# Designing a nanobody against an MmcB family protein

The target is an MmcB family DNA repair protein from Romboutsia timonensis.

Target sequence: MNKCFISDIEYSHNNYRFDVIGVNLEENKIIILETKVSLNDYKKDNKKDNYIECCNELYIITNDYSVKLESEKNRNITGIIYYDTLRNSINVYKNDITNNNVKLNKDEVVKKIYNKYWNKIHKI

Starting nanobody, numbered sequentially along the chain: QVQLVESGGGLVQAGGSLRLSCAASGSIAFIIRMGWYRQAPGKERELVAAITIFGTIEYADSVKGRFTISRDNAKNTVYLQMNSLKPEDTAVYYCNFGFLFYEGGSFTEEDYWGKGTPVTVSS

Predicted starting complex, target first:
Amino acid sequence: MNKCFISDIEYSHNNYRFDVIGVNLEENKIIILETKVSLNDYKKDNKKDNYIECCNELYIITNDYSVKLESEKNRNITGIIYYDTLRNSINVYKNDITNNNVKLNKDEVVKKIYNKYWNKIHKI
Amino acid sequence: QVQLVESGGGLVQAGGSLRLSCAASGSIAFIIRMGWYRQAPGKERELVAAITIFGTIEYADSVKGRFTISRDNAKNTVYLQMNSLKPEDTAVYYCNFGFLFYEGGSFTEEDYWGKGTPVTVSS
Repeated sequence: MNKCFISDIEYSHNNYRFDVIGVNLEENKIIILETKVSLNDYKKDNKKDNYIECCNELYIITNDYSVKLESEKNRNITGIIYYDTLRNSINVYKNDITNNNVKLNKDEVVKKIYNKYWNKIHKI
Repeated sequence: QVQLVESGGGLVQAGGSLRLSCAASGSIAFIIRMGWYRQAPGKERELVAAITIFGTIEYADSVKGRFTISRDNAKNTVYLQMNSLKPEDTAVYYCNFGFLFYEGGSFTEEDYWGKGTPVTVSS
């Protein structure tokens, strides 16, 4: 079972700030998660169609079924993580959409995440 | 590994207040839900309050209006402000975090529990 995944919150790249960025160390994949809480929240994000350029896989995480349905239509979104608040559980709906021309450097992302949490934990 | 550290429990007189804190430390993937449960002697563990990354909050009916849950995402910390405490609030309070992990090409949720902090409300 592969548990080699590191992540950071509110990660900045140029004029973007991602809610969550993660790296699958074994597959060398950059993964971005963006939280959307309503259809208005989803539609107001004018940059969302460009996020895929920064990652191999882009996920929308939401507890709003309308957001889930609308996100499924977007060819720039790899998957939806739908949170069922009544059962406190998730359902993952994944397309086979992967970007192989990622503008972020994976090693630089890993280094920034590692240095940030290392310094925070160990007080260097 | 993820470690949950609770604080703020103790002995208090009825009508008093306590503030519980729970912080997550260690390697953390992504926290989707934070909450508090309690277990009194001879009873089953029950939800007290929960908050999600979506901003949704749930309270047990028995604590509505008296308890307030809040979070600090930068510190991976959840708080429970407990006001107007009653003897029936006496229990061990546990924090619970739901984490998302990327595994096998997908995401799964795993729950982590604190060791618990005793709260005793005397009459």

Every structure and outcome here is a model's prediction of the interface, and none is a lab measurement.

## The CDR loops and the target's strands

Step 1. What verdict would you give Phe30→Leu in CDR1, with Gly105→Pro and Glu109→Asp in CDR3?

Result: Unfavourable; predicted binding goes down. The binder's Phe30 rests against the target's Val20, Leu33 and Ile61, while the smaller leucine reaches only Val20. Pro105 keeps the backbone hydrogen bond to target Lys94, and Asp109 still meets target Ile90. Poorer filling of the hydrophobic patch is a plausible cause, and the starting design remains the parent sequence.

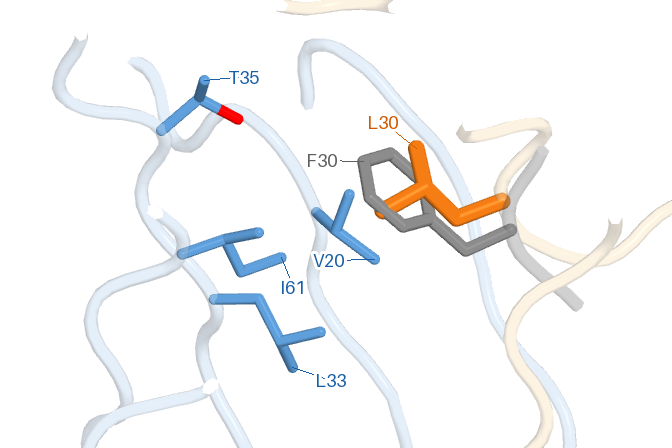
Phe30→Leu beside target Val20, Leu33 and Ile61, with the old side chain gray, the new one orange and target residues blue. These views use one predicted model apiece and draw its polar contacts as dashes; only those that persist from model to model count as bonds in the text.

Step 2. Do Thr52→Asp and Thr56→Arg, both in CDR2, bring about stronger binding than the parent sequence?

Result: No, modelled binding weakens. Thr52 lies against the target's Tyr83, whereas aspartate finds no stable partner. Position 56 trades a glancing touch on target Asn63 for contact with Tyr83 and Thr85. A carboxylate is costly to pull out of water, which may make it a poor neighbour for the tyrosine ring.

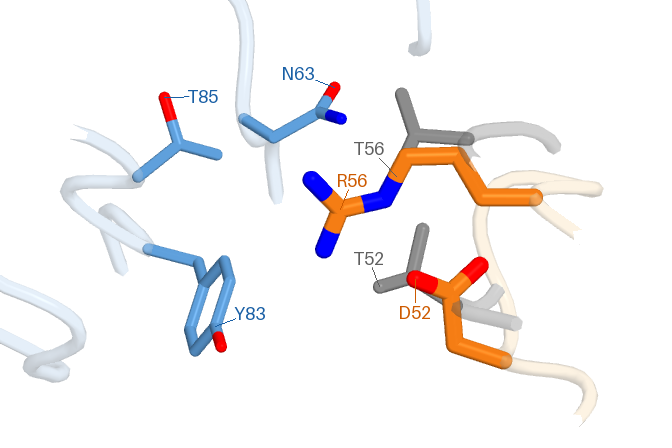
Thr56→Arg and Thr52→Asp with target Asn63, Tyr83 and Thr85.

Step 3. Would Ile32→Leu in CDR1, Phe54→Pro in CDR2 and Leu100→Thr in CDR3 tighten or loosen the grip?

Result: Loosen it greatly, by prediction, leaving no reliable placement on the target. In the parent sequence, Ile32 meets the target's Ile61 and Tyr83, and Leu100 covers Ile81 and Ile90. Phe54 fills a site formed by target Thr35, Val37, Ile61, Thr62, Asn63 and Tyr83. Disturbing hydrophobic contacts in all three loops may be too much at once.

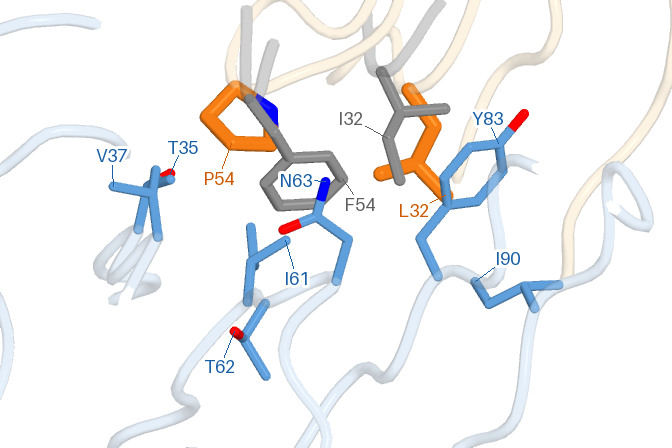
Phe54→Pro and Ile32→Leu near target Thr35, Val37, Ile61 and Tyr83.

Step 4. Do Ile28→Val in CDR1, with Leu100→Gly and Tyr102→Ile in CDR3, make this a weaker binder?

Result: Yes, it is predicted to be far weaker. Glycine has no side chain to replace Leu100's contacts. Tyr102 lies against the target's Phe5, Asn24 and Ile31 and hydrogen-bonds to Glu57; isoleucine keeps Ile31 but moves toward Leu33, Tyr59 and Ile81 as the binder shifts. Val28 gains a backbone hydrogen bond to target Ser7, apparently too little compensation.

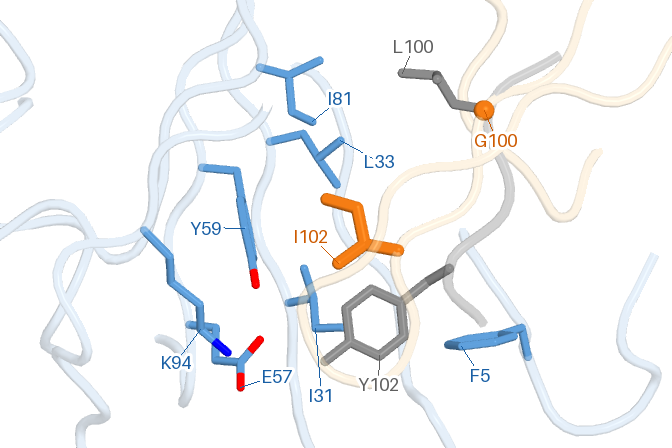
Tyr102→Ile and Leu100→Gly with target Phe5, Ile31, Glu57, Tyr59 and Ile81.

## CDR2 and CDR3 around the target's Tyr83

Step 5. Are Thr52→Met and Phe54→Ser in CDR2, with Phe107→Met in CDR3, an upgrade?

Result: No, the prediction is a sideways move, and the parent sequence stays. Met52 keeps the target's Tyr83, while Ser54 retains only Thr35, now with a hydrogen bond. Phe107 touches target Ile31, Leu33, Tyr59 and Ile81; methionine touches Tyr59 and Val92. The binder also shifts, bringing its Phe30 onto target Phe5, Ser7 and Gly22, which may offset the losses.

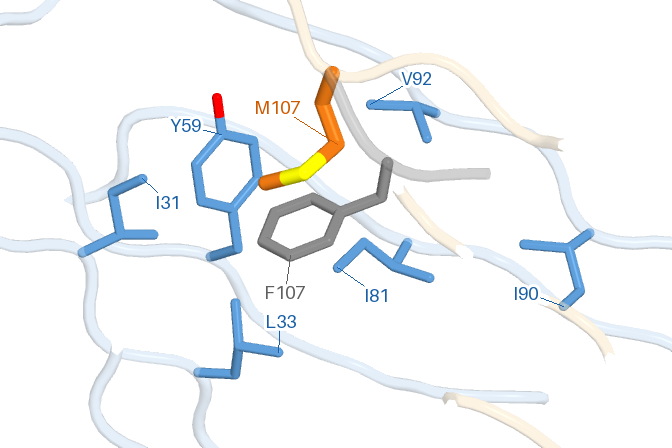
Phe107→Met among target Ile31, Leu33, Tyr59, Ile81 and Val92.

Step 6. How would you judge Phe54→Tyr in CDR2, with Glu103→Pro and Ser106→Leu in CDR3?

Result: Very unfavourable; computed binding falls sharply, with no dependable bound structure. In the parent sequence, Glu103 touches the target's Met1 and Ser106 only grazes Val92. Tyrosine's extra hydroxyl might crowd the site that holds Phe54, or proline might distort CDR3. This step cannot separate those possibilities.

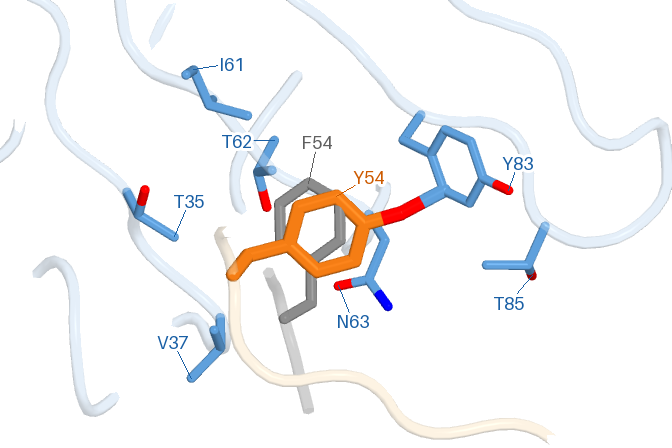
Phe54→Tyr near target Thr35, Val37, Ile61, Asn63 and Tyr83.

Step 7. Do Phe30→Tyr in CDR1 and Leu100→Arg in CDR3 strengthen binding?

Result: No, predicted binding weakens severely, and the model cannot place the binder with confidence. Both original side chains face hydrocarbon on the target: Phe30 at Val20, Leu33 and Ile61, and Leu100 at Ile81 and Ile90. A hydroxyl or a charge would probably lack a polar partner there.

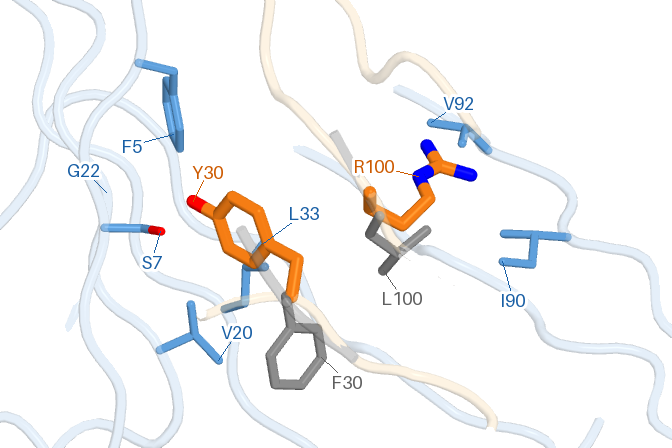
Phe30→Tyr and Leu100→Arg near target Val20, Leu33, Ile90 and Val92.

Step 8. Would Thr56→Arg in CDR2, with Gly104→Arg and Glu109→Arg in CDR3, tighten or loosen the grip?

Result: Tighten it, according to the model, so this becomes the parent sequence. Like the glutamate, Arg109 touches the target's Ile90, but it adds hydrogen bonds to Asn88, including its backbone. Arginine's long stem and hydrogen-donating tip suit that mixed surface. Arg56 only brushes target Asn63 and Thr85, and position 104 has no lasting contact before or after. Arg109 offers the clearest explanation, though it is not tested alone.

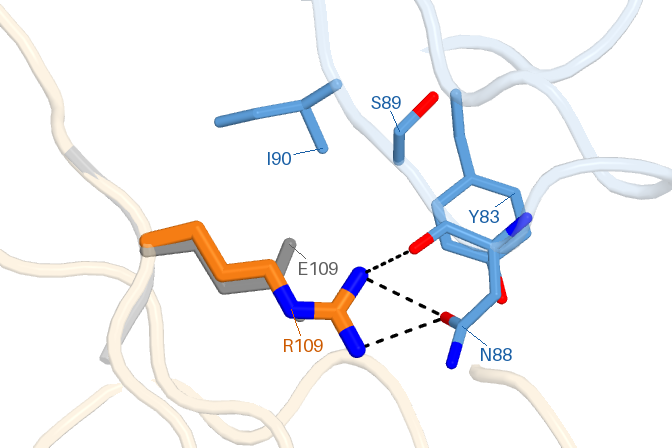
Glu109→Arg beside target Tyr83, Asn88, Ser89 and Ile90.

Step 9. Do Thr52→Ile in CDR2 and Tyr102→Met in CDR3 weaken the binder?

Result: Yes, it is modelled as much weaker. Ile52 preserves the contact with the target's Tyr83. Met102 keeps target Phe5 and Ile31 but loses Asn24, Tyr59 and the hydrogen bond to Glu57. Together with step 4, this suggests that an aliphatic side chain is a poor substitute for tyrosine's ring and hydroxyl.

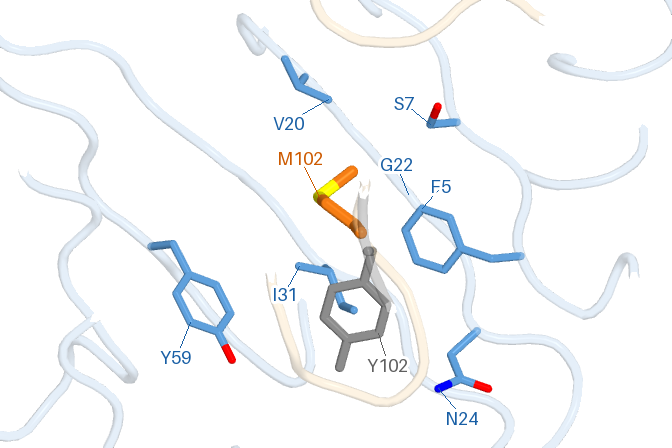
Tyr102→Met with target Phe5, Asn24, Ile31 and Tyr59.

## CDR1 and the neighbouring loops

Step 10. Are Phe30→Gly and Arg33→Ser in CDR1, with Ile53→Met in CDR2, an improvement on the parent sequence?

Result: No, they are a large predicted downgrade, with no trustworthy binding position. In the parent sequence, Phe30 covers the target's Val20 and Leu33, Arg33 meets Asn88, and Ile53 touches Thr35 and Ile61. Removing the ring at 30 likely leaves a hydrophobic gap, although the other changes may contribute.

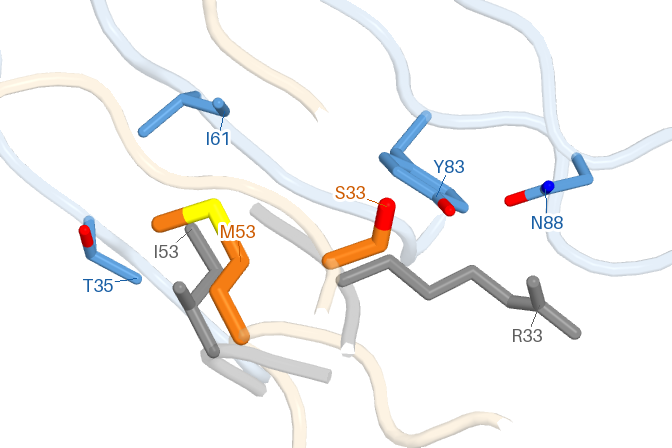
Ile53→Met and Arg33→Ser near target Thr35, Ile61, Tyr83 and Asn88.

Step 11. What is your verdict on Ser27→Tyr and Ile32→Met, both in CDR1?

Result: Unfavourable; expected binding drops. Ser27 touches the target's Met1, while the bulky tyrosine only skims Ile6. Met32 keeps target Tyr83 and adds Ile90. Elsewhere, the binder's Arg33 leaves target Asn88 and its Phe107 leaves Ile31. These mixed gains and losses do not clearly explain the drop.

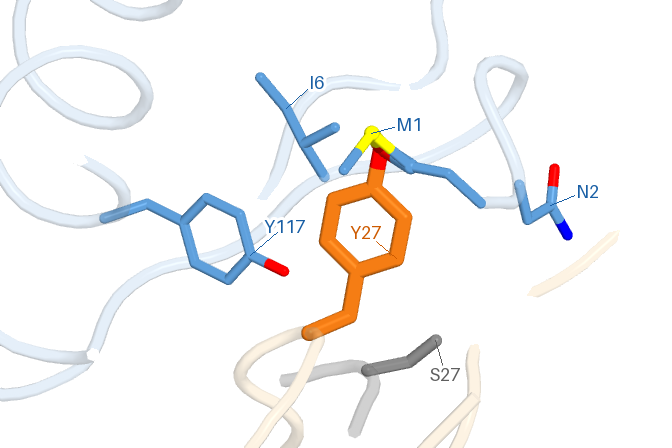
Ser27→Tyr near target Met1, Ile6 and Tyr117.

Step 12. Do Glu103→Gln and Arg109→Tyr, both in CDR3, bring about stronger binding?

Result: No; predicted binding roughly matches the parent sequence, which is retained. Either residue at 103 just grazes the target's Asn2. Tyr109 gives up arginine's hydrogen bonds but spreads across target Tyr83, Asn88, Ser89 and Ile90, so broad contact may substitute for polar bonding. The binder's Tyr102 also swaps its hydrogen bond to target Glu57 for one from its backbone to Asn2.

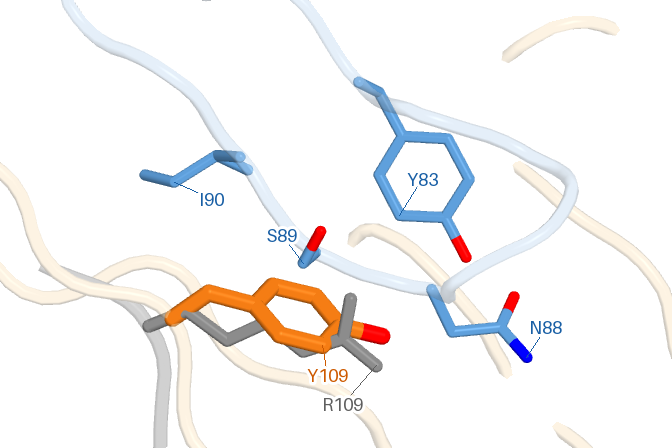
Arg109→Tyr with target Tyr83, Asn88, Ser89 and Ile90.

Step 13. Would Phe54→Tyr in CDR2, with Phe107→Thr and Arg109→Ala in CDR3, tighten or loosen the hold?

Result: Loosen it drastically in the prediction, which finds no convincing complex. Threonine is probably too small to cover the target's Ile31, Leu33, Tyr59 and Ile81 as Phe107 does, and alanine cannot reproduce Arg109's side-chain hydrogen bonding. Tyr54 again accompanies a collapse, but again with other changes.

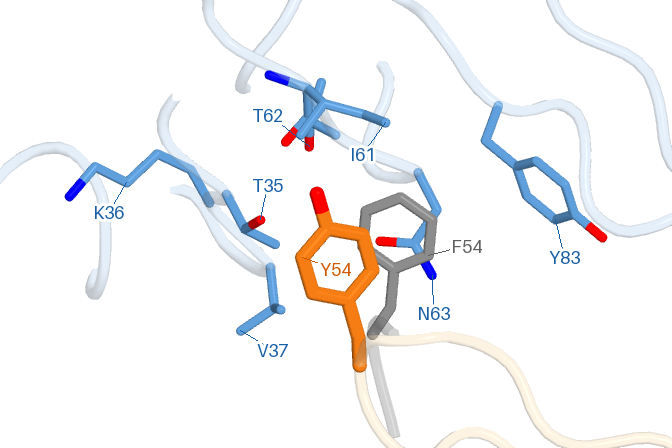
Phe54→Tyr, laid onto the parent sequence's pose, near target Thr35, Val37, Ile61 and Tyr83.

Step 14. Do Ser27→Met in CDR1 and Phe54→Leu in CDR2 make this a weaker binder?

Result: No, it is predicted to be stronger, and it becomes the parent sequence. Position 27 leaves the target's Met1 to lie against helix residues Ile113 and Tyr117, good partners for methionine's flexible, nonpolar chain. Its backbone hydrogen-bonds to that of target Ser7. Leu54 keeps all of phenylalanine's partners.

The binder shifts too: its Ala29 backbone bonds to target Ser7, and its Phe30 gains Phe5 and Ser7. Better seating of CDR1 may explain the gain, despite some lost contacts, including binder Ile53 with target Ile61.

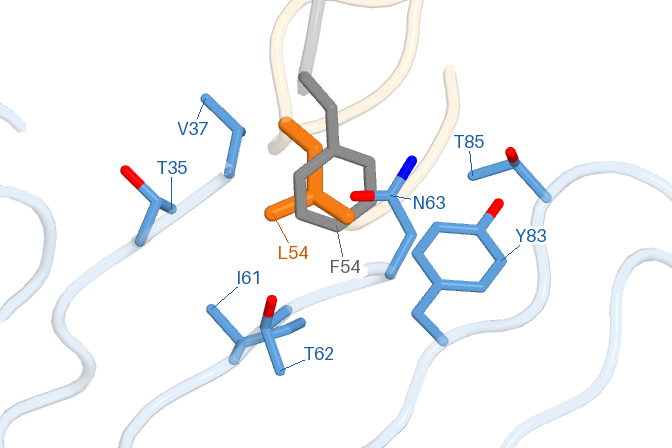
Phe54→Leu among target Thr35, Val37, Ile61, Thr62, Asn63 and Tyr83.

## The sites around the target's Thr35 and Phe5

Step 15. Are Thr52→Asp and Leu54→Phe, both in CDR2, an upgrade?

Result: No, the model calls them a downgrade. Thr52 rests on the target's Tyr83 and Thr85, which aspartate hardly reaches. Phe54 has the same partners as leucine, yet in CDR1, Ala29 loses its bond to target Ser7 and Phe30 leaves Phe5 and Ser7. Changes in CDR2 seem able to alter how CDR1 sits.

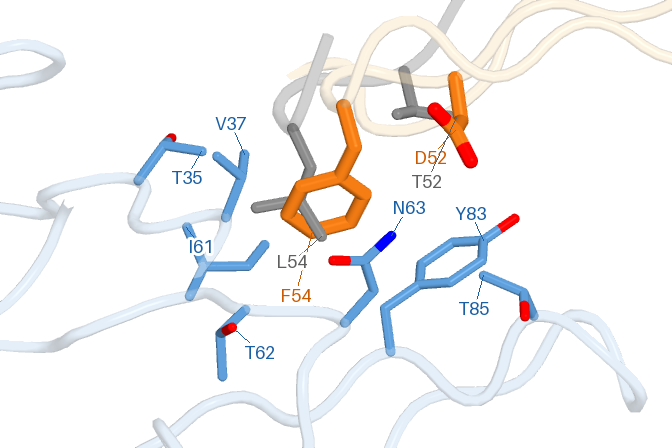
Leu54→Phe and Thr52→Asp near target Thr35, Ile61, Tyr83 and Thr85.

Step 16. What verdict would you give Ile28→Pro and Phe30→Val in CDR1, with Leu54→Arg in CDR2?

Result: Strongly unfavourable; predicted binding plunges. Of Phe30's broad patch on the target, valine keeps only Val20. Arg54 forms a salt bridge with target Asp41 and a hydrogen bond to Thr35's backbone, but sits near the like-charged Lys36 and abandons Ile61, Thr62, Asn63 and Tyr83. Position 28 moves from grazing target Phe5 to touching Tyr117, while binder Met27 loses its bond to Ser7. The new contacts apparently cannot repay these losses.

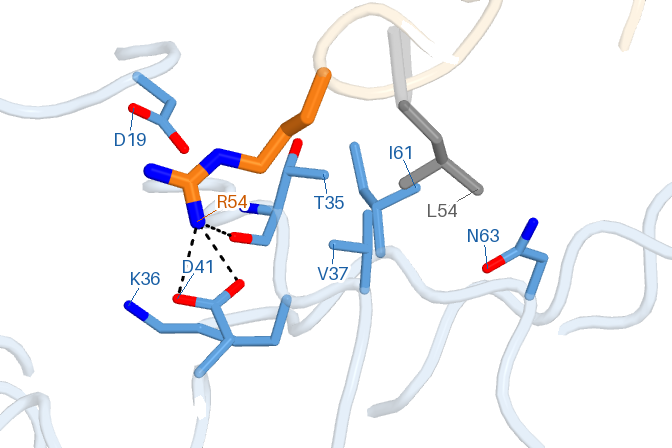
Leu54→Arg with target Thr35, Lys36, Val37 and Asp41.

Step 17. Does Met27→Ser in CDR1, with Thr52→Asp and Leu54→Phe in CDR2, strengthen binding?

Result: No, computed binding weakens. Serine loses methionine's contacts with the target's Ile113 and Tyr117, along with the backbone bond to Ser7. Asp52 scarcely meets target Tyr83, and Phe54 keeps leucine's partners. Step 15 also falls short with Met27 intact, so the CDR2 pair is enough to lower predicted binding.

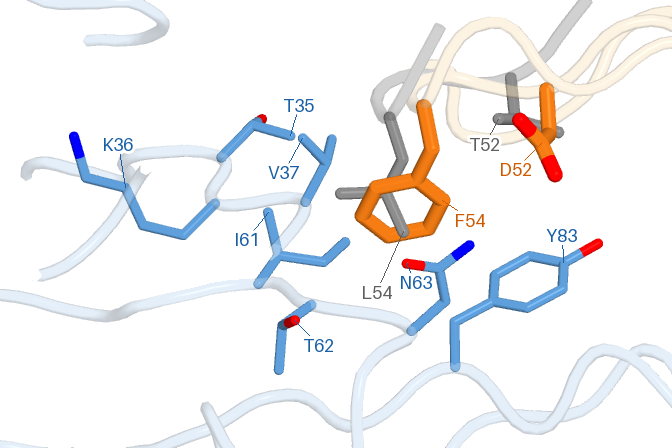
Leu54→Phe and Thr52→Asp with target Val37, Ile61, Asn63 and Tyr83.

Step 18. Would Gly26→Asn in CDR1, Thr52→Glu in CDR2 and Tyr102→Phe in CDR3 tighten or loosen the grip?

Result: Loosen it, the model predicts. Asn26 loses glycine's backbone hydrogen bond to the target's Tyr117, and Glu52 keeps Tyr83 but not Thr85. Phe102 retains target Phe5, Asn24 and Ile31, but has no hydroxyl to offer Glu57. The binder shifts, and its Phe30 slips off target Phe5, Ser7 and Gly22. Any of these could contribute.

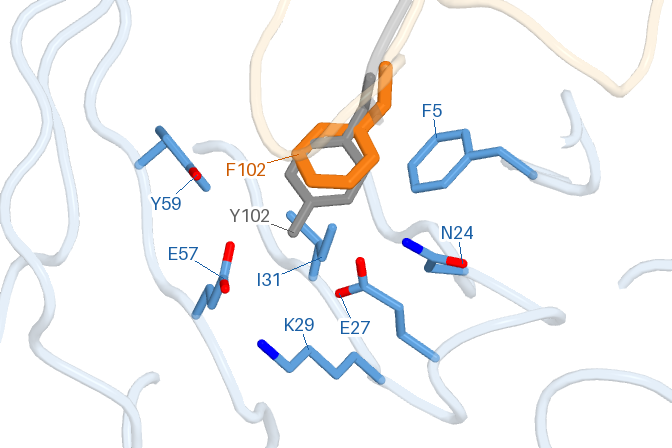
Tyr102→Phe near target Phe5, Asn24, Ile31 and Glu57.

## The whole interface

The best design comes from step 14 and carries Ser27→Met, Phe54→Leu, Thr56→Arg, Gly104→Arg and Glu109→Arg. It is predicted to bind better than the starting nanobody, with moderate confidence in the interface.

Its sequence: QVQLVESGGGLVQAGGSLRLSCAASGMIAFIIRMGWYRQAPGKERELVAAITILGRIEYADSVKGRFTISRDNAKNTVYLQMNSLKPEDTAVYYCNFGFLFYERGSFTREDYWGKGTPVTVSS

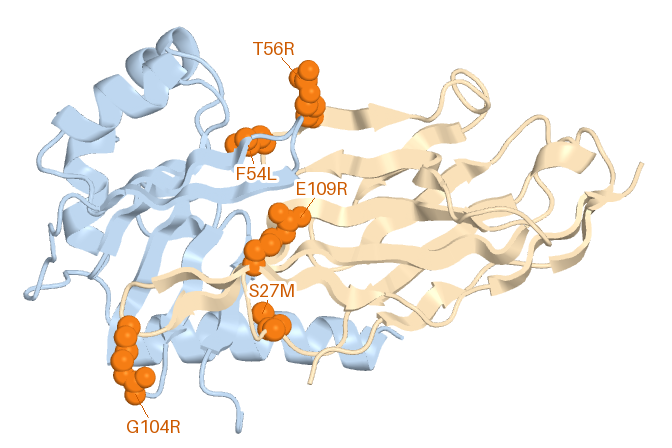
The whole final complex, with the target pale blue, the binder pale orange and side chains that differ from the start as orange spheres.

Because the changes come in groups, the lessons for single positions are inferences. The predictions favour a hydrophobic core, with the binder's Phe30 on the target's Val20, Leu33 and their neighbours, and its Leu100 on Ile81 and Ile90. They also favour Tyr102 beside target Phe5, Ile31 and Glu57, although its hydrogen bond appears dispensable in one variant. Binder position 107 seems to need a sizeable nonpolar side chain, phenylalanine or perhaps methionine, against target Tyr59.

Around that core, the predictions favour the binder's Met27 against the target's Ile113 and Tyr117, with the CDR1 backbone bonded to Ser7. Leucine suits binder position 54, between target Val37 and Tyr83, though phenylalanine also fits and serine is tolerated in a shifted pose. At binder position 109, arginine or tyrosine can span target Asn88 and Ile90.

The binder changes to avoid are those seen only in designs with weaker predicted binding: an acid or isoleucine at 52, proline, tyrosine or arginine at 54, and every tested replacement of Phe30, Leu100 or Tyr102.